Researcher: The target is 5-formyltetrahydrofolate cyclo-ligase from Helicobacter: MKDHKINALLRKWVRPGLSVLIYCPLKHEVDITPFIKWARQRKIRLFAPLMHPPCCTYAPYRLPLSTHQQTKQPRPSFLKTPLDLALVPILGMDCNFRRVGFGLGAYDRLFANLAKKPFTIFIARQILKSPHALGEPHDITADACLEPSHYFTHKRTINGRSFKHFDPLPAYRHRRFLLH

The starting design is a 66-residue minibinder: MSLKERIRELIRELKYILETEDLTDDTRDQIERVIDIMEFGIDIIGERVFREIKELLKELMRRNNQ

This is the structural model for those sequences.
Amino acid sequence: MKDHKINALLRKWVRPGLSVLIYCPLKHEVDITPFIKWARQRKIRLFAPLMHPPCCTYAPYRLPLSTHQQTKQPRPSFLKTPLDLALVPILGMDCNFRRVGFGLGAYDRLFANLAKKPFTIFIARQILKSPHALGEPHDITADACLEPSHYFTHKRTINGRSFKHFDPLPAYRHRRFLLH
Amino acid sequence: MSLKERIRELIRELKYILETEDLTDDTRDQIERVIDIMEFGIDIIGERVFREIKELLKELMRRNNQ
């Protein structure tokens, strides 16, 4: 299963002391449960999205989770810890590194209320990439993108590490999104 | 046609493609993932997201045909 490669990279990059927004994986999303279990055994502070329409916020990832509309989420908390890192599941992205795909705009609403934006990693088993600008200017953008076979960064390092995108899938080499 | 009906129609077309076309493993996996996402989210997918999904699928099919 290709998800184990993503979990291995996350365990390599994430160090104790960080506050990390994770997600509770759905069927079509990369299963990061191994990373979550590993991180909970270390001094890594985990948070997960908390749907509270019309708002979306986050709360400490503490078991047991509650169920909301067939998804799992943490219980409410009034503590707000700044986030260092966000793991965001996506379907695709556009040429401007903006998220494309399923959602209620929950991540955009969550991020809009953060005092400081975390380093944001988009995660998918395969990122569907559009050569066109599809997203809105206010939609969240990636600092890094992660697939099982390769990854790339748009910006700064994580934990003092840097990483670079390898060549994109062959079909994307001839489009605006390709290369550095 | 309602948006939900259009989504259901696209899902049917994709399932037909999975059964009839000679697809690479990666293309097959991606189409299956898009179907799962649309089925899971059919009640909340709006016009913008649906248009974005169709654009991504067009690019996926171009890649498969190369």
């Amino acid at each position: 299963m290709k998800d184990h490669k993503i979990n291995a990279l996350l365990r390599k990059w994430v160090r104790p002391g960080l506050s990390v927004l994770i997600y509770c994986p759905l069927k079509h999303e990369v299963d990061i449960t191994p990373f979550i279990k590993w991180a909970r055994q270390r001094k890594i502070r985990l948070f997960a999205p908390l749907m509270h329409p019309p708002c979306c916020t986050y709360a400490p990832y503490r078991l047991p989770l509650s169920t909301h509309q067939q998804t799992k989420q943490p219980r409410p908390s009034f503590l707000k810890t700044p986030l260092d890192l966000a793991l965001v599941p996506i379907l695709g992205m556009d040429c401007n590194f903006r998220r494309v795909g399923f959602g209620l705009g929950a991540y955009d609403r969550l991020f809009a209320n953060l005092a400081k934006k975390p380093f944001t990693i988009f995660i998918a088993r395969q990122i569907l990439k559009s050569p066109h600008a599809l997203g809105e200017p206010h939609d969240i953008t990636a600092d890094a993108c992660l697939e099982p076979s390769h990854y790339f960064t748009h910006k700064r390092t994580i934990n003092g590490r840097s990483f670079k995108h390898f060549d994109p899938l062959p079909a994307y080499r001839h489009r605006r999104f390709l290369l550095h | 046609m309602s948006l939900k009906e259009r989504i259901r129609e696209l899902i049917r077309e994709l399932k037909y493609i999975l059964e009839t076309e000679d697809l690479t493993d990666d293309t097959r996996d991606q189409i299956e993932r898009v179907i799962d996402i649309m089925e899971f989210g059919i009640d909340i997918i709006g016009e913008r997201v649906f248009r974005e999904i169709k654009e991504l699928l067009k690019e996926l099919m171009r890649r498969n045909n190369q």

How does it sit on the target?

Modeller: Its placement is uncertain, so its contacts cannot be assigned. All structures and effects on binding here are computed rather than measured, reflecting how a structure prediction model judges the interface.

Researcher: What does E52Y do in the binder's third helix?

Modeller: E52 has no established partner. The edit is predicted to be neutral, and with tyrosine the binder still lacks a reliable placement.

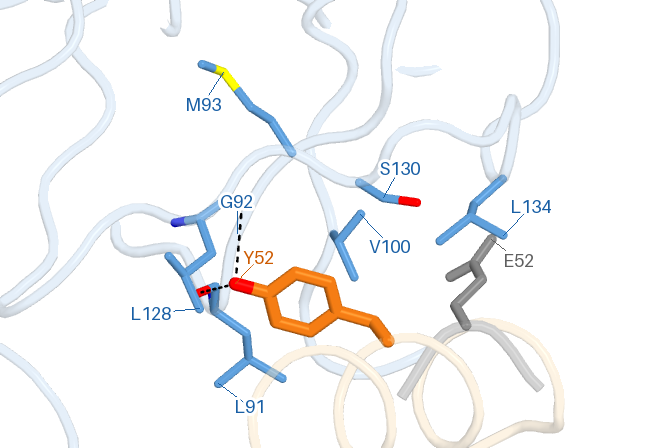
E52Y near target V100 and L134, with the old side chain gray, the new one orange and target residues blue. Each close-up shows one of several predicted models, with close polar atoms joined by dashes; some don't hold up in repeat predictions, and the text doesn't count them.

Researcher: And R48K, in the same helix?

Modeller: What R48 touches is unclear. Computed binding stays level. Lysine keeps the positive charge, and the pose remains unresolved.

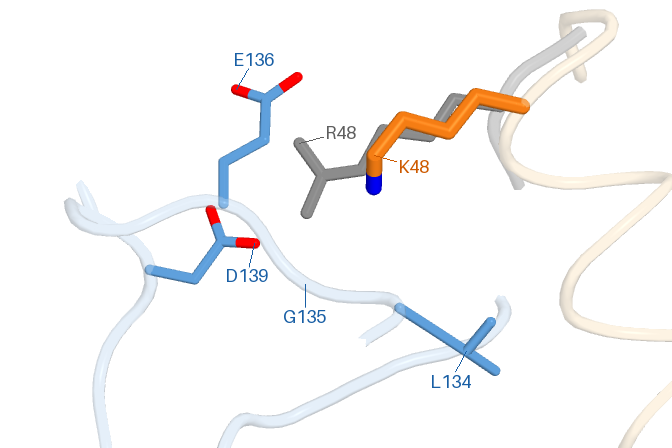
R48K with target E136 and D139.

Researcher: What about E55P, further along?

Modeller: E55's contacts are unknown, and the edit is predicted to be neutral. Proline rests against target L134, but it also tends to disrupt helices, which might offset that contact.

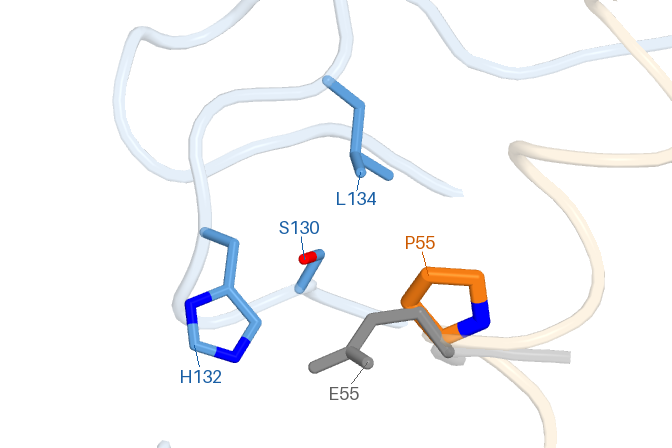
E55P with target S130, H132 and L134.

Researcher: How does F40Q fare in the second helix?

Modeller: F40 cannot be placed reliably, and computed binding hardly moves. The pose stays uncertain with glutamine, so this says little about the ring's value.

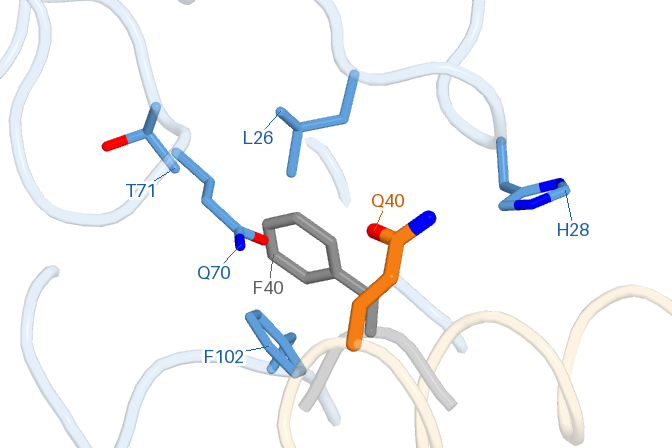
F40Q with target L26, T71 and F102.

Researcher: And D36Y, a turn earlier?

Modeller: D36 has no assignable contacts either. The prediction is neutral. Tyrosine lies against target K27 and H28 without evident benefit, and the starting design stays.

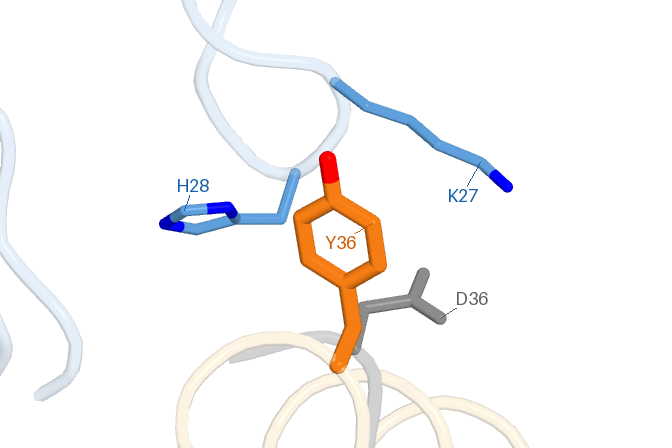
D36Y with target K27 and H28.

Researcher: What happens with E52Q in the third helix?

Modeller: E52's partners are again undefined. Computed binding goes up, making this the best design so far. Glutamine contacts target V100 and L134 and hydrogen-bonds to the L134 backbone. Its uncharged amide probably suits this spot better than charged glutamate or bulky tyrosine.

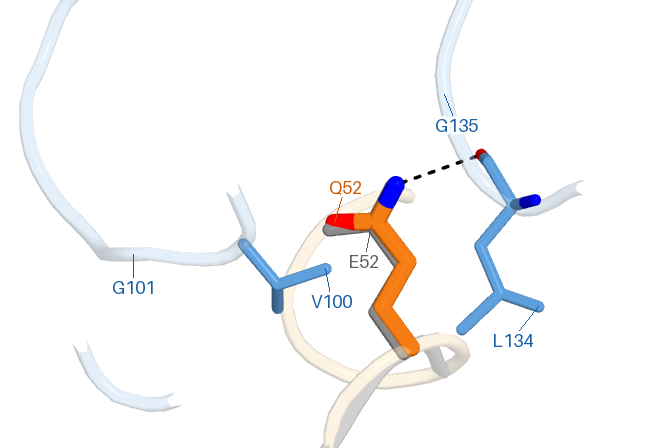
E52Q with target V100 and L134.

Researcher: With Q52 in place, what does I37V do?

Modeller: I37, in the second helix, touches target H28, L91 and F102. The edit is predicted to be beneficial and is kept. Valine retains those partners. Binder D26 gains a hydrogen bond to target Q126, while binder Q30 loses one to that residue's backbone and binder L56 leaves target L91. The smaller side chain may let the helix settle differently.

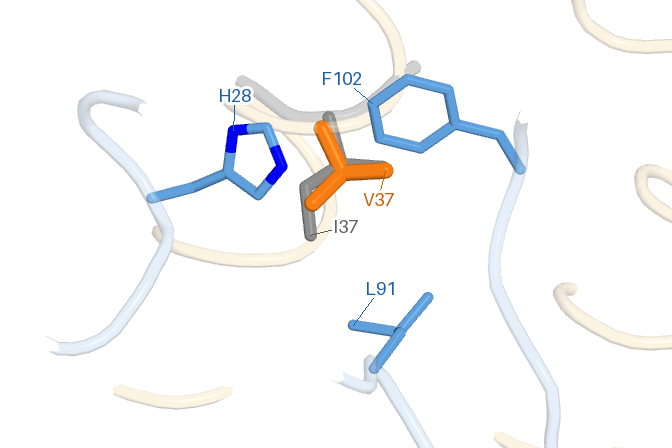
I37V with target H28, L91 and F102.

Researcher: And D26Q, early in that helix?

Modeller: D26 lies against target Q126 and hydrogen-bonds to it. Computed binding is about the same, so aspartate stays. Glutamine only grazes Q126, suggesting that this bond contributes little.

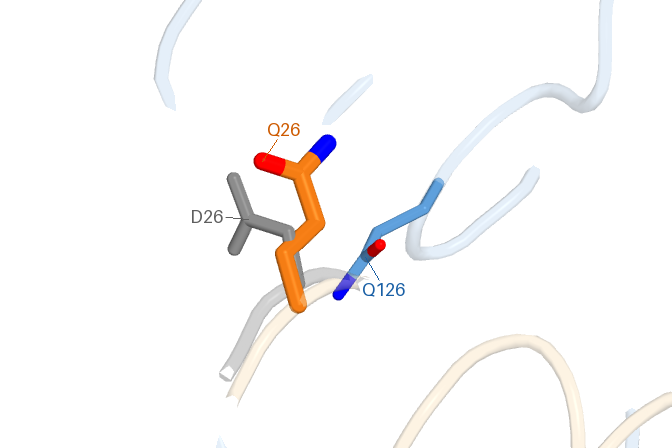
D26Q with target Q126.

Researcher: What about Q30Y, one turn along?

Modeller: Q30 touches target Q126 and L128. Computed binding goes up, and the edit carries forward. Tyrosine keeps both contacts and hydrogen-bonds to the backbone of target L91, plausibly thanks to its longer reach. Other contacts shift too: binder L56, for example, trades target K129 and L134 for G92.

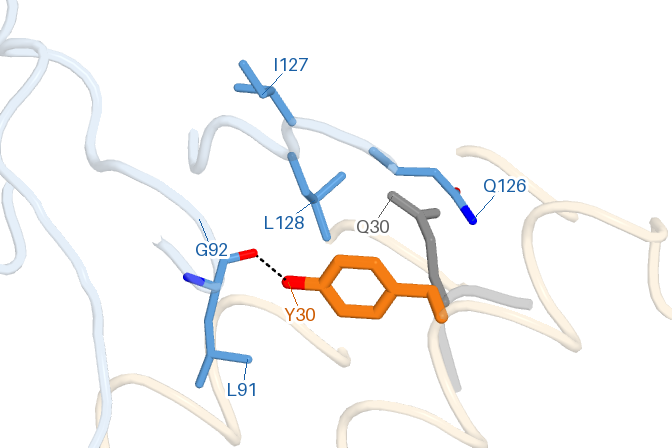
Q30Y with target L91, Q126 and L128.

Researcher: How does Y30L compare?

Modeller: Y30 has that backbone bond plus its packing. Replacing it is predicted to be deleterious, so tyrosine stays. Leucine still meets target Q126 and L128 but cannot make the bond, which suggests that hydrophobic packing alone does not match tyrosine.

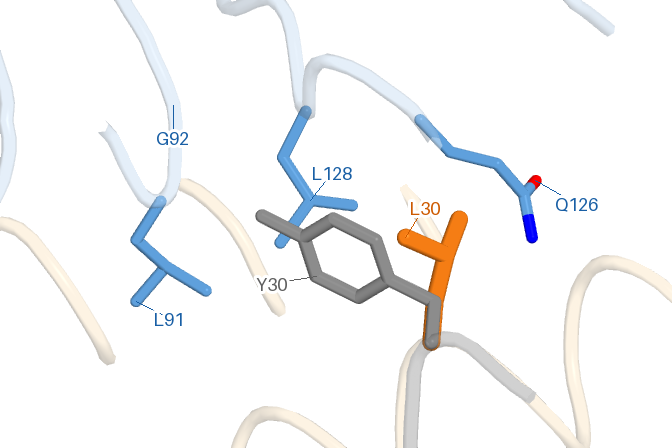
Y30L with target L91, Q126 and L128.

Researcher: What does R48Y do in the third helix?

Modeller: In the best design so far, R48 touches target E136 and forms a salt bridge with D139. Computed binding goes down. Tyrosine contacts target G135 and E136 and hydrogen-bonds to D139 and the E136 backbone, but these apparently cannot replace the charge pair.

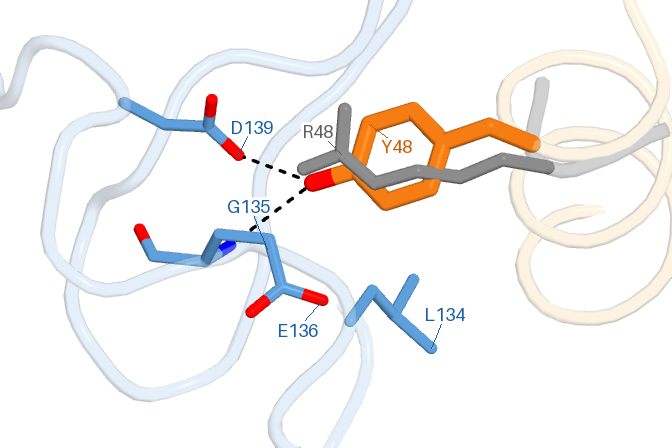
R48Y with target G135, E136 and D139.

Researcher: And I45R, in the loop before that helix?

Modeller: I45 only brushes target F102. The edit is predicted to be deleterious. Arginine finds no lasting partner, and binder Y30 gains packing against target L91, so the contacts do not explain the drop.

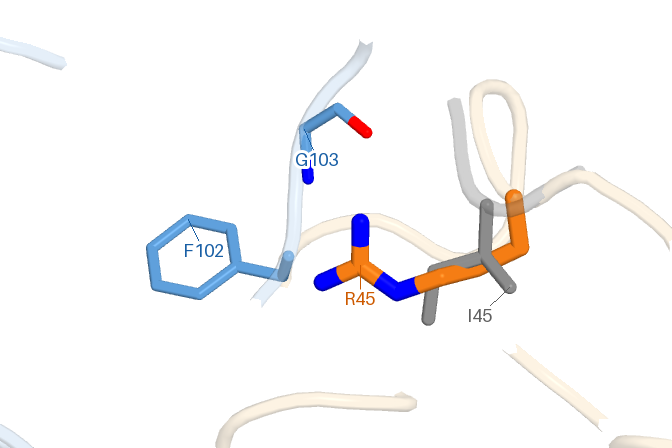
I45R with target F102 and G103.

Researcher: What about I44K, at the end of the second helix?

Modeller: I44 sits against target F102 and L104. Computed binding holds steady, and isoleucine stays. Lysine keeps both contacts, probably through its hydrocarbon stem, and adds a hydrogen bond to target Q69 with no apparent gain.

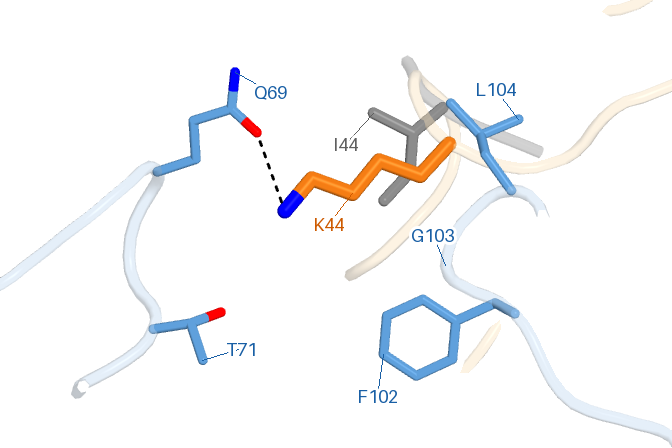
I44K with target Q69, F102 and L104.

Researcher: How does Q52L fare in the third helix?

Modeller: Q52 touches target V100 and L134 and bonds to the L134 backbone. Computed binding goes down sharply. Leucine preserves the packing but loses the hydrogen bond, and binder E59 loses target P131. The amide's bond is probably an important anchor.

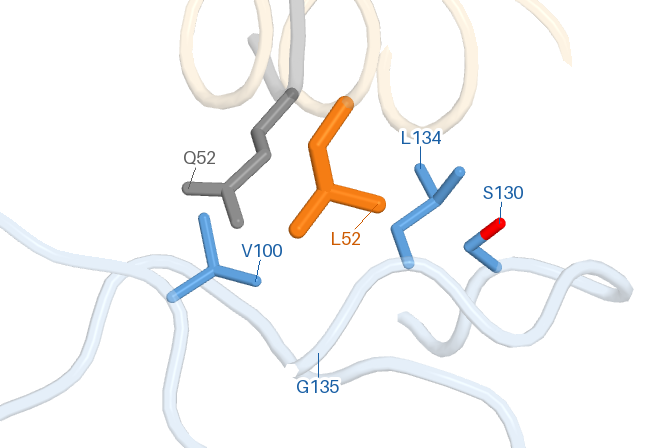
Q52L with target V100 and L134.

Researcher: And L56V, a turn further on?

Modeller: L56 nestles among target L91, G92, V100, L128 and S130. This edit is predicted to be deleterious. Valine reaches only V100 and L128, so it seems too short to fill the space.

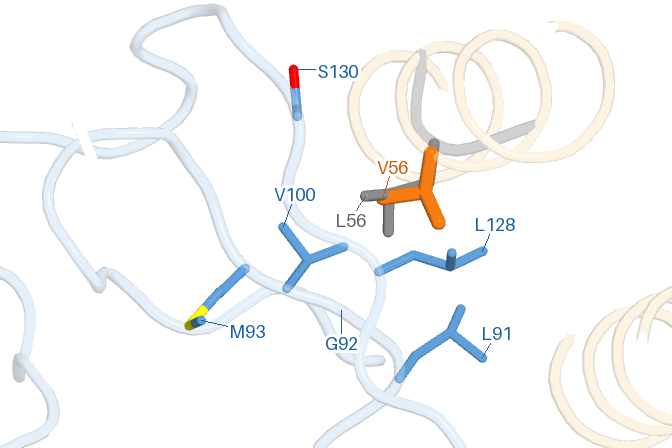
L56V with target L91, G92, V100, L128 and S130.

Researcher: What happens with R33M in the second helix?

Modeller: R33 leans on target H28. The edit is predicted to be beneficial and joins the best design so far. Methionine meets target L91 instead, and binder I44 gains contact with target G103. A flexible, nonpolar side chain likely suits that leucine better than a charged one.

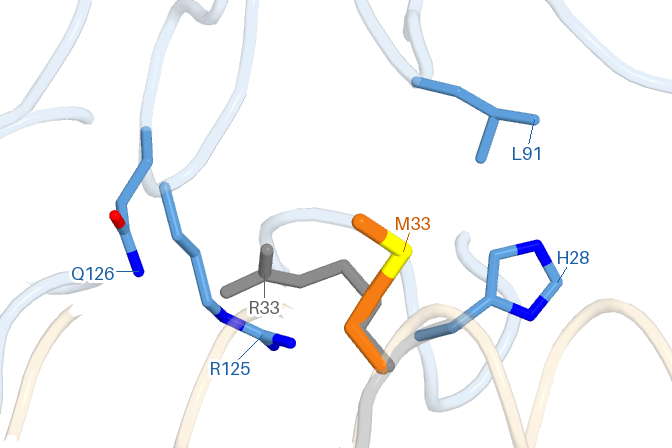
R33M with target H28 and L91.

Researcher: And K58I, in the third helix?

Modeller: K58 makes no persistent contact with the target. The edit is predicted to be neutral and is not kept. Isoleucine makes none either, so the position probably lies outside the interface.

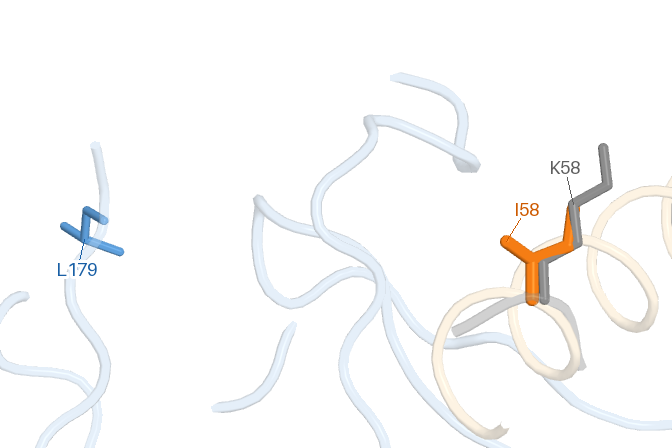
K58I with target L179.

Researcher: Which design is best overall?

Modeller: The one carrying Q30Y+R33M+I37V+E52Q. Its computed binding is far above the starting design's, and its interface is predicted with confidence. Its sequence is: MSLKERIRELIRELKYILETEDLTDDTRDYIEMVIDVMEFGIDIIGERVFRQIKELLKELMRRNNQ

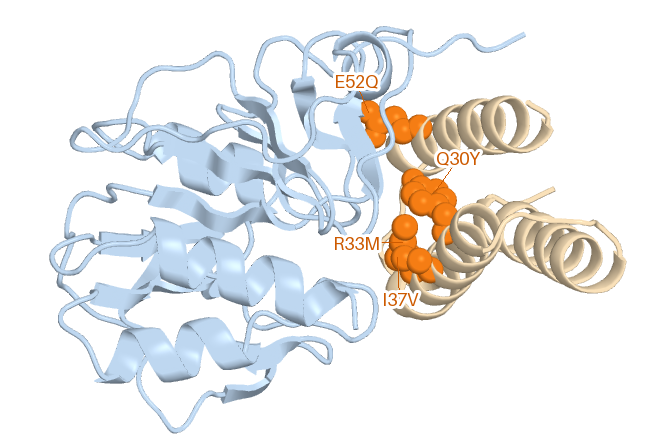
The final complex, with the target pale blue, the binder pale orange and the side chains of Q30Y+R33M+I37V+E52Q as orange spheres.

Researcher: What does this target want from a binder?

Modeller: The predictions favor two helices that combine nonpolar packing with hydrogen bonds to the target's backbone. Glutamine at binder position 52 bonds to target L134, and tyrosine at 30 bonds to target L91.

For packing, they favor methionine at 33 against target L91, compact valine at 37 against target H28, L91 and F102, and leucine at 56 against target G92, V100 and L128. Binder F40 and V49 also cover target F102, though their contribution is not established. Arginine at 48 supplies a salt bridge to target D139. Binder D26 and D36 pair with target K2 and K27 in the final model, but no trial shows those charges to be needed.

The predictions argue against leucine at 30 and especially at 52, shortening 56 to valine, tyrosine at 48, and arginine at loop position 45. Lysine at 44 and isoleucine at 58 are tolerated, with no computed gain.